The starting design was a 112-residue nanobody (VHH) modelled against helices and loops of 2-iminobutanoate/2-iminopropanoate deaminase from Buchnera aphidicola. All structures and binding effects here were computed, so experiments might show something different.

Target sequence: MKNIKSSNKEIKIYGPYAPYIKSGNLLYISGQIPIDNKNKFIPKNISEQTCLSLKNIKNILNINNLCMKHIIKTTIFTTKLEQLKEINLSYSNFFKKYTNLYPTRSCVGVLNLPKNVLIEIEVIASYK

Starting nanobody: EVQLVESGGGLVQAGGSLRLSCVASGINANLDFMAWYRQPPGNERDWVATINTGYTHYADSVKGRFTVSRDNAKNTLYLQMNSLEPEDTATYYCWDVEDTIWGQGTLVTVSS

Backbone model:
Amino acid sequence: MKNIKSSNKEIKIYGPYAPYIKSGNLLYISGQIPIDNKNKFIPKNISEQTCLSLKNIKNILNINNLCMKHIIKTTIFTTKLEQLKEINLSYSNFFKKYTNLYPTRSCVGVLNLPKNVLIEIEVIASYK
Amino acid sequence: EVQLVESGGGLVQAGGSLRLSCVASGINANLDFMAWYRQPPGNERDWVATINTGYTHYADSVKGRFTVSRDNAKNTLYLQMNSLEPEDTATYYCWDVEDTIWGQGTLVTVSS
């Protein structure tokens, strides 16, 4: 069993899940699709989608008083595993603005993702 | 707050050229990860080109005809459009990928 703590801040959710849950010293963040909720826009290019998913993660981390350096695990789901080079470039350019250490990572090819996006990224972060 | 302002649109004959500019201003404005999109009349915005550090990609429909570049000293992103076709008629937007900020757009009309 875990200790769950919910934020009072509004985060847009698209289904029956919590956007994040804090349990012990860990923060579990639901998979983030690359939607710009302000403009209701999903970028067409996978490197832009990678960046926007990571930005959505950063915003949730910031609400929880964490930053990118606190991420200990990322899991990448993509319908375009053959474009891993483009994903990696966007991913590394994003992370190196905030930390000199990468978290552990899995990257898995899938058939489909919600809203027909090309990528979805989930993370586990640590307060320690 | 970062702001983006496009300019350089106008009416041009098929086969002609135009150079669009997108000036970024505001605190922490930068051009590290930028894109051009276009919205043809009555359609959704279509991707045109993306520029990141050491990396530039173009949509197939514009490859070889359009070139994206930037001048960091002027905080300005450019789109050089050559060999314009009527199908290139659209409102062109610059997009700051990381900040998720659009410019207001500049209209390009290509007549036959």

Residues are numbered sequentially along each chain, without an antibody scheme. The binder's Tyr37, Trp47 and Thr50 hydrogen-bonded to target Glu48, while its Phe33 and Val97 lay against that glutamate and Cys51. Binder Trp95 and Trp102 rested on target Phe41, and CDR3 reached the target's Lys55 and Lys97. Each trial tested a mutation on the baseline, the best design so far.

## Trial 1: T56I

With T56I, the binder was predicted to bind about as strongly as the baseline, which stayed unchanged. Neither threonine nor isoleucine at this CDR2 position touched the target steadily. New contacts from binder Thr53 and His57 brought no clear benefit.

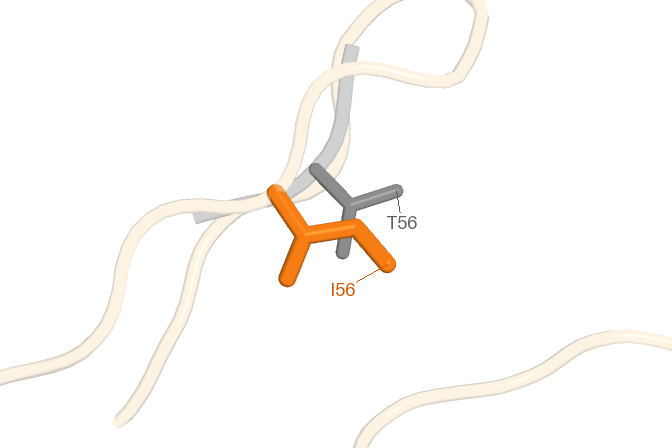
T56I, with the old side chain gray and the new one orange; target residues, blue in close-ups, were too distant to draw. Only one of the repeated predictions is pictured each time, with dashes for its possible hydrogen bonds; the text counts only contacts that most of the models share.

## Trial 2: F33R

Following F33R, predicted binding was far weaker. Phe33 in CDR1 had covered target Ser47, Glu48 and Cys51, but the arginine variant could not be placed reliably. A charged group probably suited this patch poorly, despite the nearby glutamate.

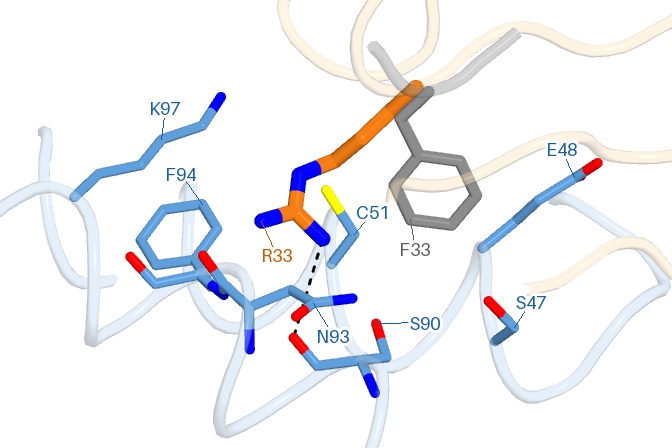
F33R among target residues including Ser47, Glu48 and Cys51.

## Trial 3: T100D

According to the model, T100D likely diminished binding greatly. Thr100 in CDR3 had touched target Asp36 and hydrogen-bonded to Lys55. The variant's position was uncertain, so repulsion between the new aspartate and Asp36 is only a plausible explanation.

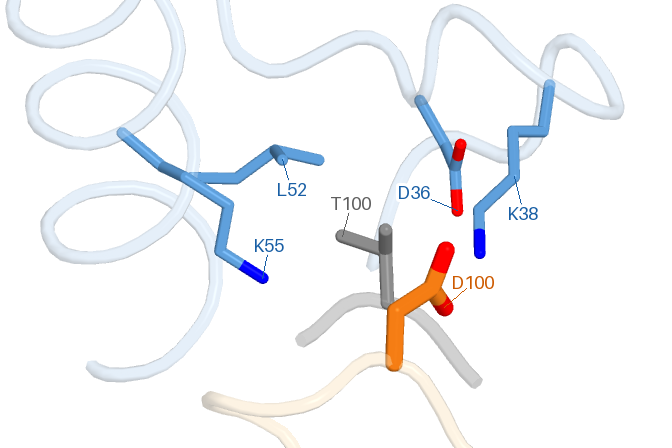
T100D with target Asp36, Lys38, Leu52 and Lys55.

## Trial 4: V97Q

What V97Q did was lower predicted affinity sharply. Val97 in CDR3 had nestled against target Glu48 and Cys51, and no dependable arrangement emerged with glutamine. The longer, polar side chain may have been hard to accommodate.

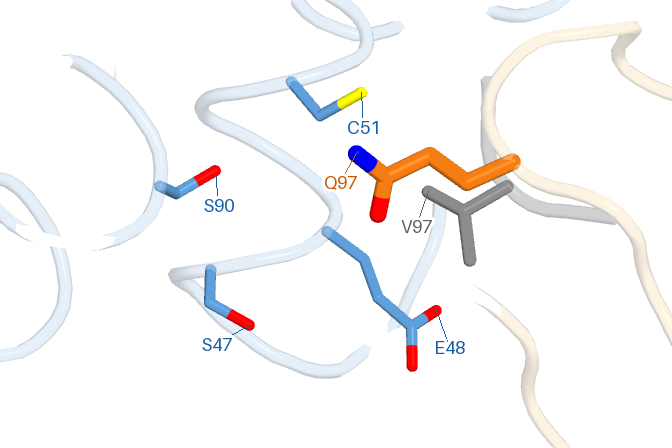
V97Q laid onto the earlier design's pose, with target Ser47, Glu48, Cys51 and Ser90.

## Trial 5: T50R

When T50R was evaluated, modelled binding fell far below the baseline's. Thr50 in CDR2 had both pressed against and hydrogen-bonded to target Glu48. Arginine can pair with glutamate, but this complex was poorly defined, perhaps because there was too little room.

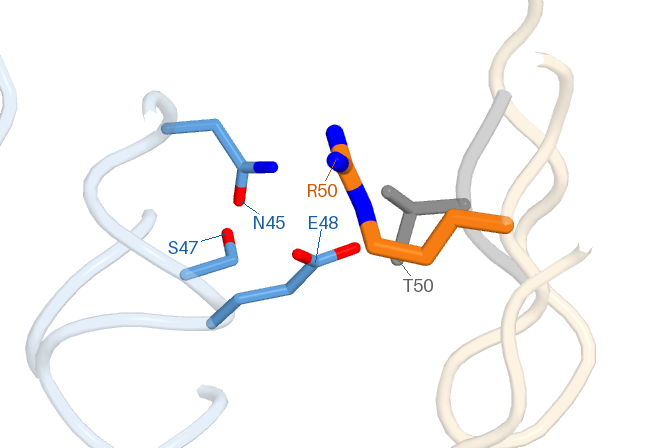
T50R beside target Asn45, Ser47 and Glu48.

## Trial 6: F33N

After F33N, the binder was expected to bind much more weakly. Without the ring that had met target Ser47, Glu48 and Cys51, it found no convincing placement. Together with the arginine result, this suggested a need for nonpolar bulk.

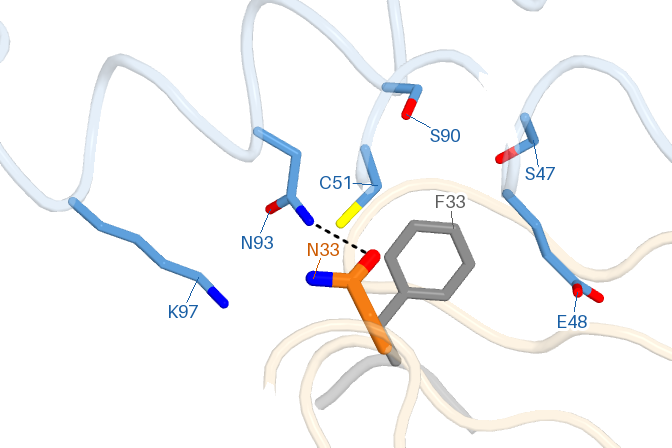
F33N near target Ser47, Glu48, Cys51 and Asn93.

## Trial 7: D99K

The model indicated that D99K likely enhanced binding, and it entered the baseline. Asp99 in CDR3 had hydrogen-bonded through its backbone to target Lys55, whereas Lys99 only grazed Lys38 and Lys55. The gain may have come through its neighbours: binder Glu98 acquired a hydrogen bond to target Tyr98, and the backbone of binder Thr100 one to target Lys38.

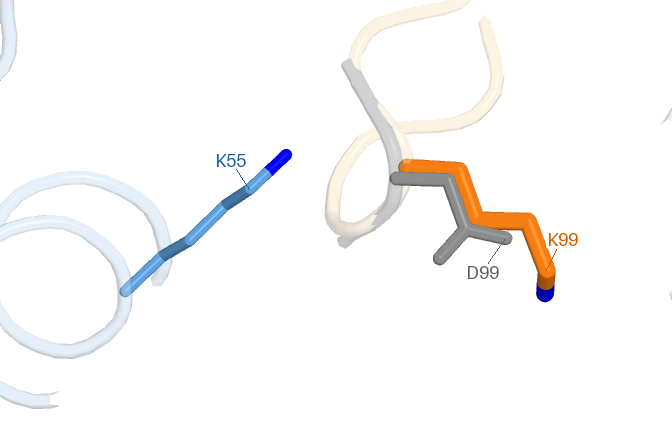
D99K beside target Lys55.

## Trial 8: N52I

The effect of N52I was to raise computed affinity, and it was carried forward. Asn52 in CDR2 had scarcely reached target Asn93, but isoleucine settled against Leu89 and Ser90, plausibly adding hydrophobic contact. Binder Phe33 shifted from target Ser47 and Glu48 to Asn93 and Phe94, and binder Asp32 came against target Lys97.

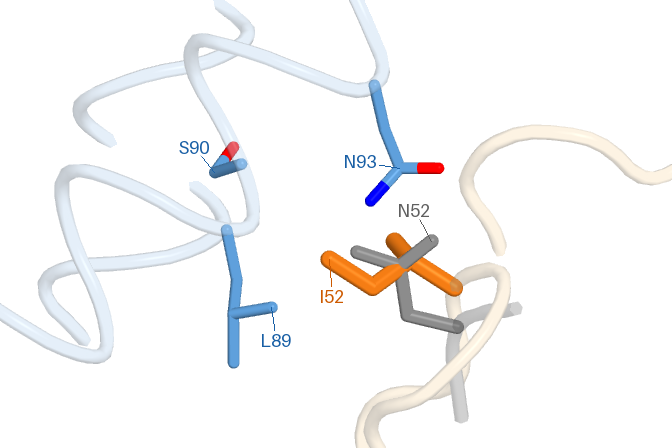
N52I with target Leu89, Ser90 and Asn93.

## Trial 9: Y55R

With Y55R, predicted binding was far weaker than the baseline's. Tyr55 in CDR2 had lain across target Glu86 and Leu89. Arginine kept the Leu89 contact and formed a salt bridge with Glu86, but also approached target Lys85. That repulsion, or losing the ring, may have outweighed the bridge.

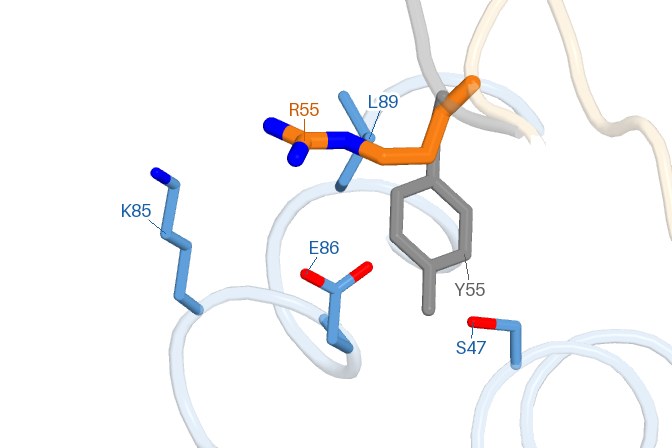
Y55R with target Ser47, Lys85, Glu86 and Leu89.

## Trial 10: I101Q

Following I101Q, modelled binding was about as strong as before, and the mutation was not kept. Ile101 in CDR3 had no lasting target contact, while glutamine hydrogen-bonded to target Lys38. Competition from water may have left that bond worth little.

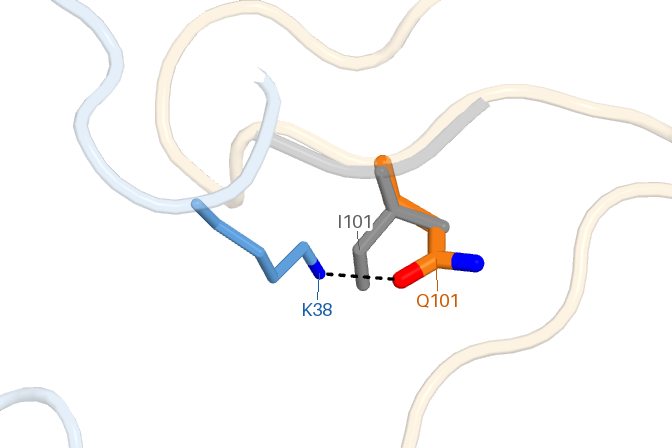
I101Q beside target Lys38.

## Trial 11: D32G

Judging by the model, D32G likely had little effect on binding, so Asp32 stayed in CDR1. Glycine gave up the packing and salt bridge with target Lys97, while binder Phe33 returned to target Ser47 and Glu48 and binder Tyr37 regained a hydrogen bond to the backbone of target Lys44. These shifts may have compensated.

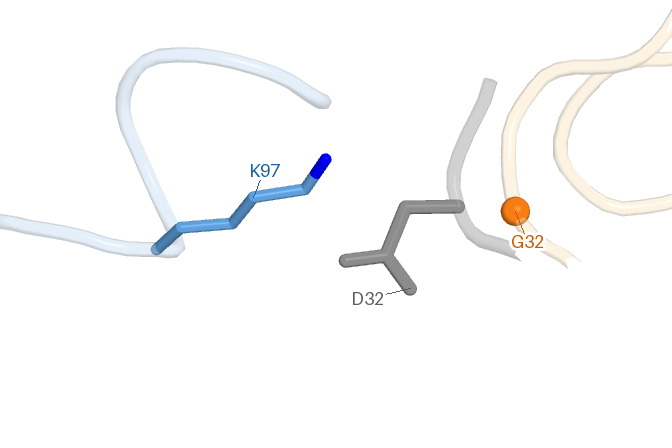
D32G beside target Lys97.

## Trial 12: T100I

What T100I did was reduce predicted affinity. In this baseline, Thr100 touched target Asp36 and made a backbone hydrogen bond to Asn39. Isoleucine leaned on target Leu52 and Lys55 instead. Since aspartate had also fared poorly, a small, neutral, polar side chain seemed to suit this spot.

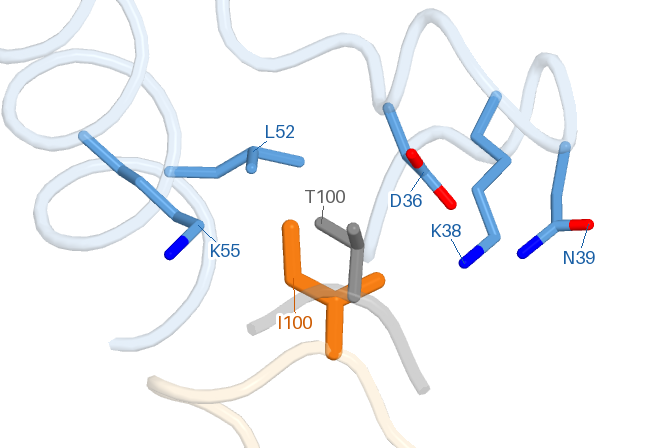
T100I with target Asp36, Asn39, Leu52 and Lys55.

## Trial 13: T53Y

On evaluation, T53Y gave weaker computed binding than the baseline. The backbone of Thr53 in CDR2 had hydrogen-bonded to target Asn93, whereas tyrosine simply rested against that residue. The added bulk apparently did not repay the lost bond.

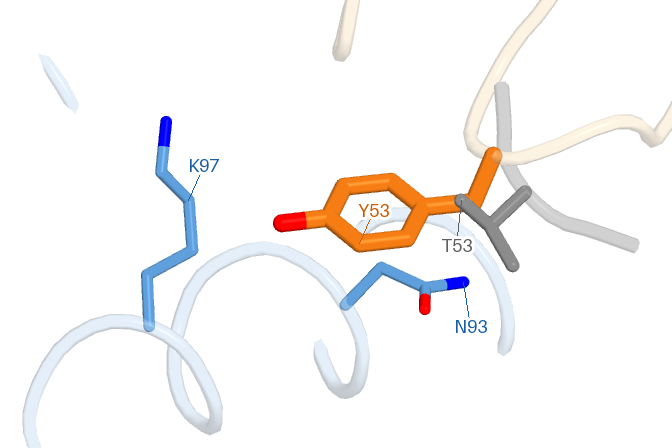
T53Y with target Asn93 and Lys97.

## Trial 14: F33M

After F33M, the binder was predicted to hold the target about as well as before, and Phe33 was retained. Phenylalanine had contacted target Cys51, Asn93 and Phe94, while methionine met Ser47, Glu48 and Cys51. A sizeable nonpolar side chain thus appeared sufficient, even without a ring.

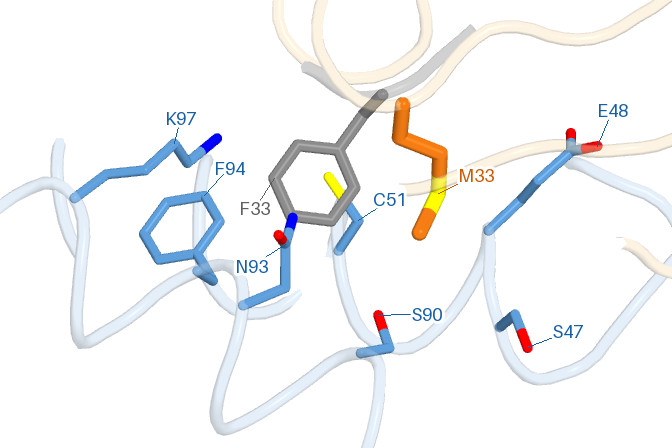
F33M amid target Ser47, Glu48, Cys51, Asn93 and Phe94.

## Trial 15: E98G

From what the model said, E98G likely weakened binding severely. Glu98 in CDR3 had formed a salt bridge with target Lys97, hydrogen-bonded to Tyr98 and, through its backbone, to Lys55, and lain against Lys55 and Phe94. Glycine merely brushed target Cys51 and Lys55. Losing that network, and perhaps loosening the loop, probably explained the drop.

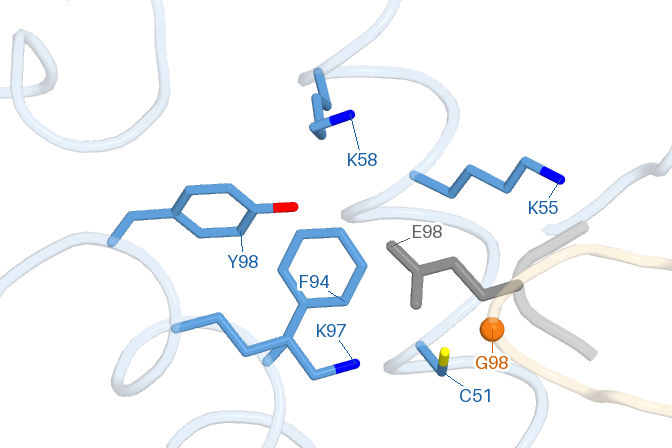
E98G with target Cys51, Lys55, Phe94, Lys97 and Tyr98.

## Trial 16: F33R

The effect of F33R, now on the baseline carrying D99K and N52I, was again a steep fall in predicted affinity. This time arginine could be placed: it kept phenylalanine's contact with target Cys51 and hydrogen-bonded to Asn93, but lost Phe94 and sat near the positive Lys97. Repulsion and reduced nonpolar packing plausibly outweighed the hydrogen bonding.

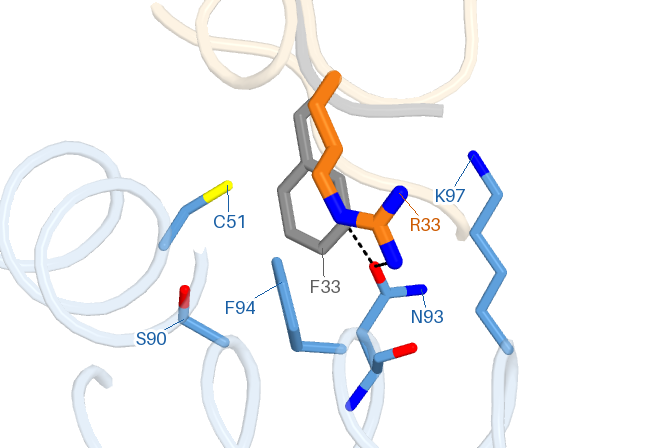
F33R with target Cys51, Asn93, Phe94 and Lys97.

## Trial 17: N30D

With N30D, the binder was predicted to bind more strongly than the baseline, and the mutation was kept. Asn30 in CDR1 had only skimmed target Lys97, whereas the similarly sized aspartate formed a salt bridge with it. That pairing probably drove the gain, although binder Lys99 also came near the same lysine.

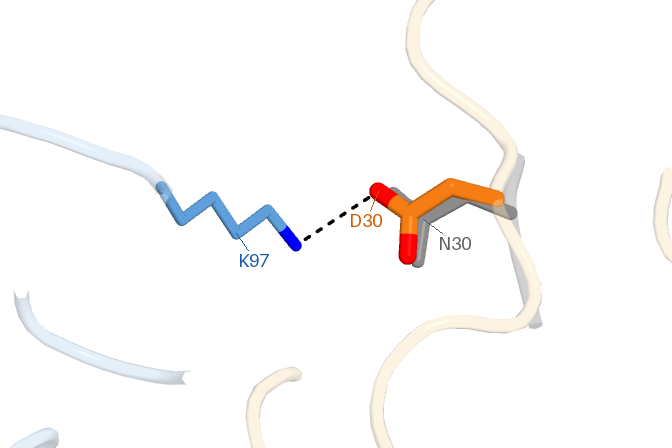
N30D beside target Lys97.

## The resulting design

The best design overall carried N30D, N52I and D99K. It was predicted to bind far better than the start, with a confidently modelled interface.

Final nanobody: EVQLVESGGGLVQAGGSLRLSCVASGINADLDFMAWYRQPPGNERDWVATIITGYTHYADSVKGRFTVSRDNAKNTLYLQMNSLEPEDTATYYCWDVEKTIWGQGTLVTVSS

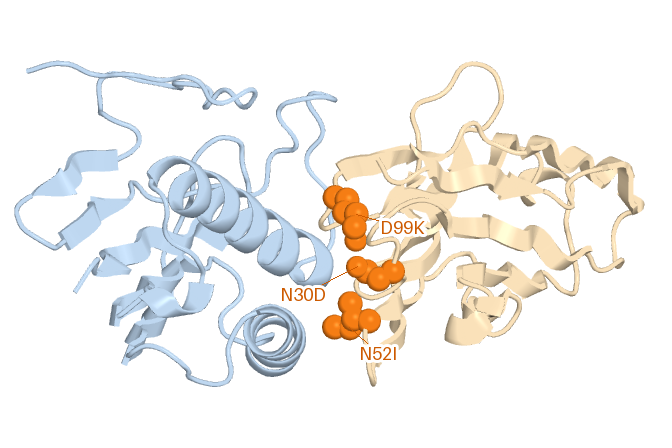
The final complex, with the target pale blue, the binder pale orange and the side chains changed from the start as orange spheres.

The predictions favor a binder that surrounds target Glu48 with neutral hydrogen-bond donors (Tyr37, Trp47 and Thr50) and meets target Phe41 with aromatic rings (Tyr37, Trp95 and Trp102), though of these only Thr50 was varied. Over target Cys51 they favor nonpolar side chains: phenylalanine or methionine at binder position 33 and valine at 97. Target Leu89 was best served by isoleucine at 52 and tyrosine at 55.

They also favor acidic groups around target Lys97, especially binder Glu98 and Asp30, whereas Asp32 appeared dispensable when tested. Threonine remained preferable at 53 and 100, and lysine outperformed aspartate at 99, perhaps indirectly. The changes to avoid, by these predictions, are polar or charged residues at 33, long polar side chains at 50 and 97, removal of the Glu98 side chain, and new charges at 55 or 100, where the target offers a like charge as well as an opposite one.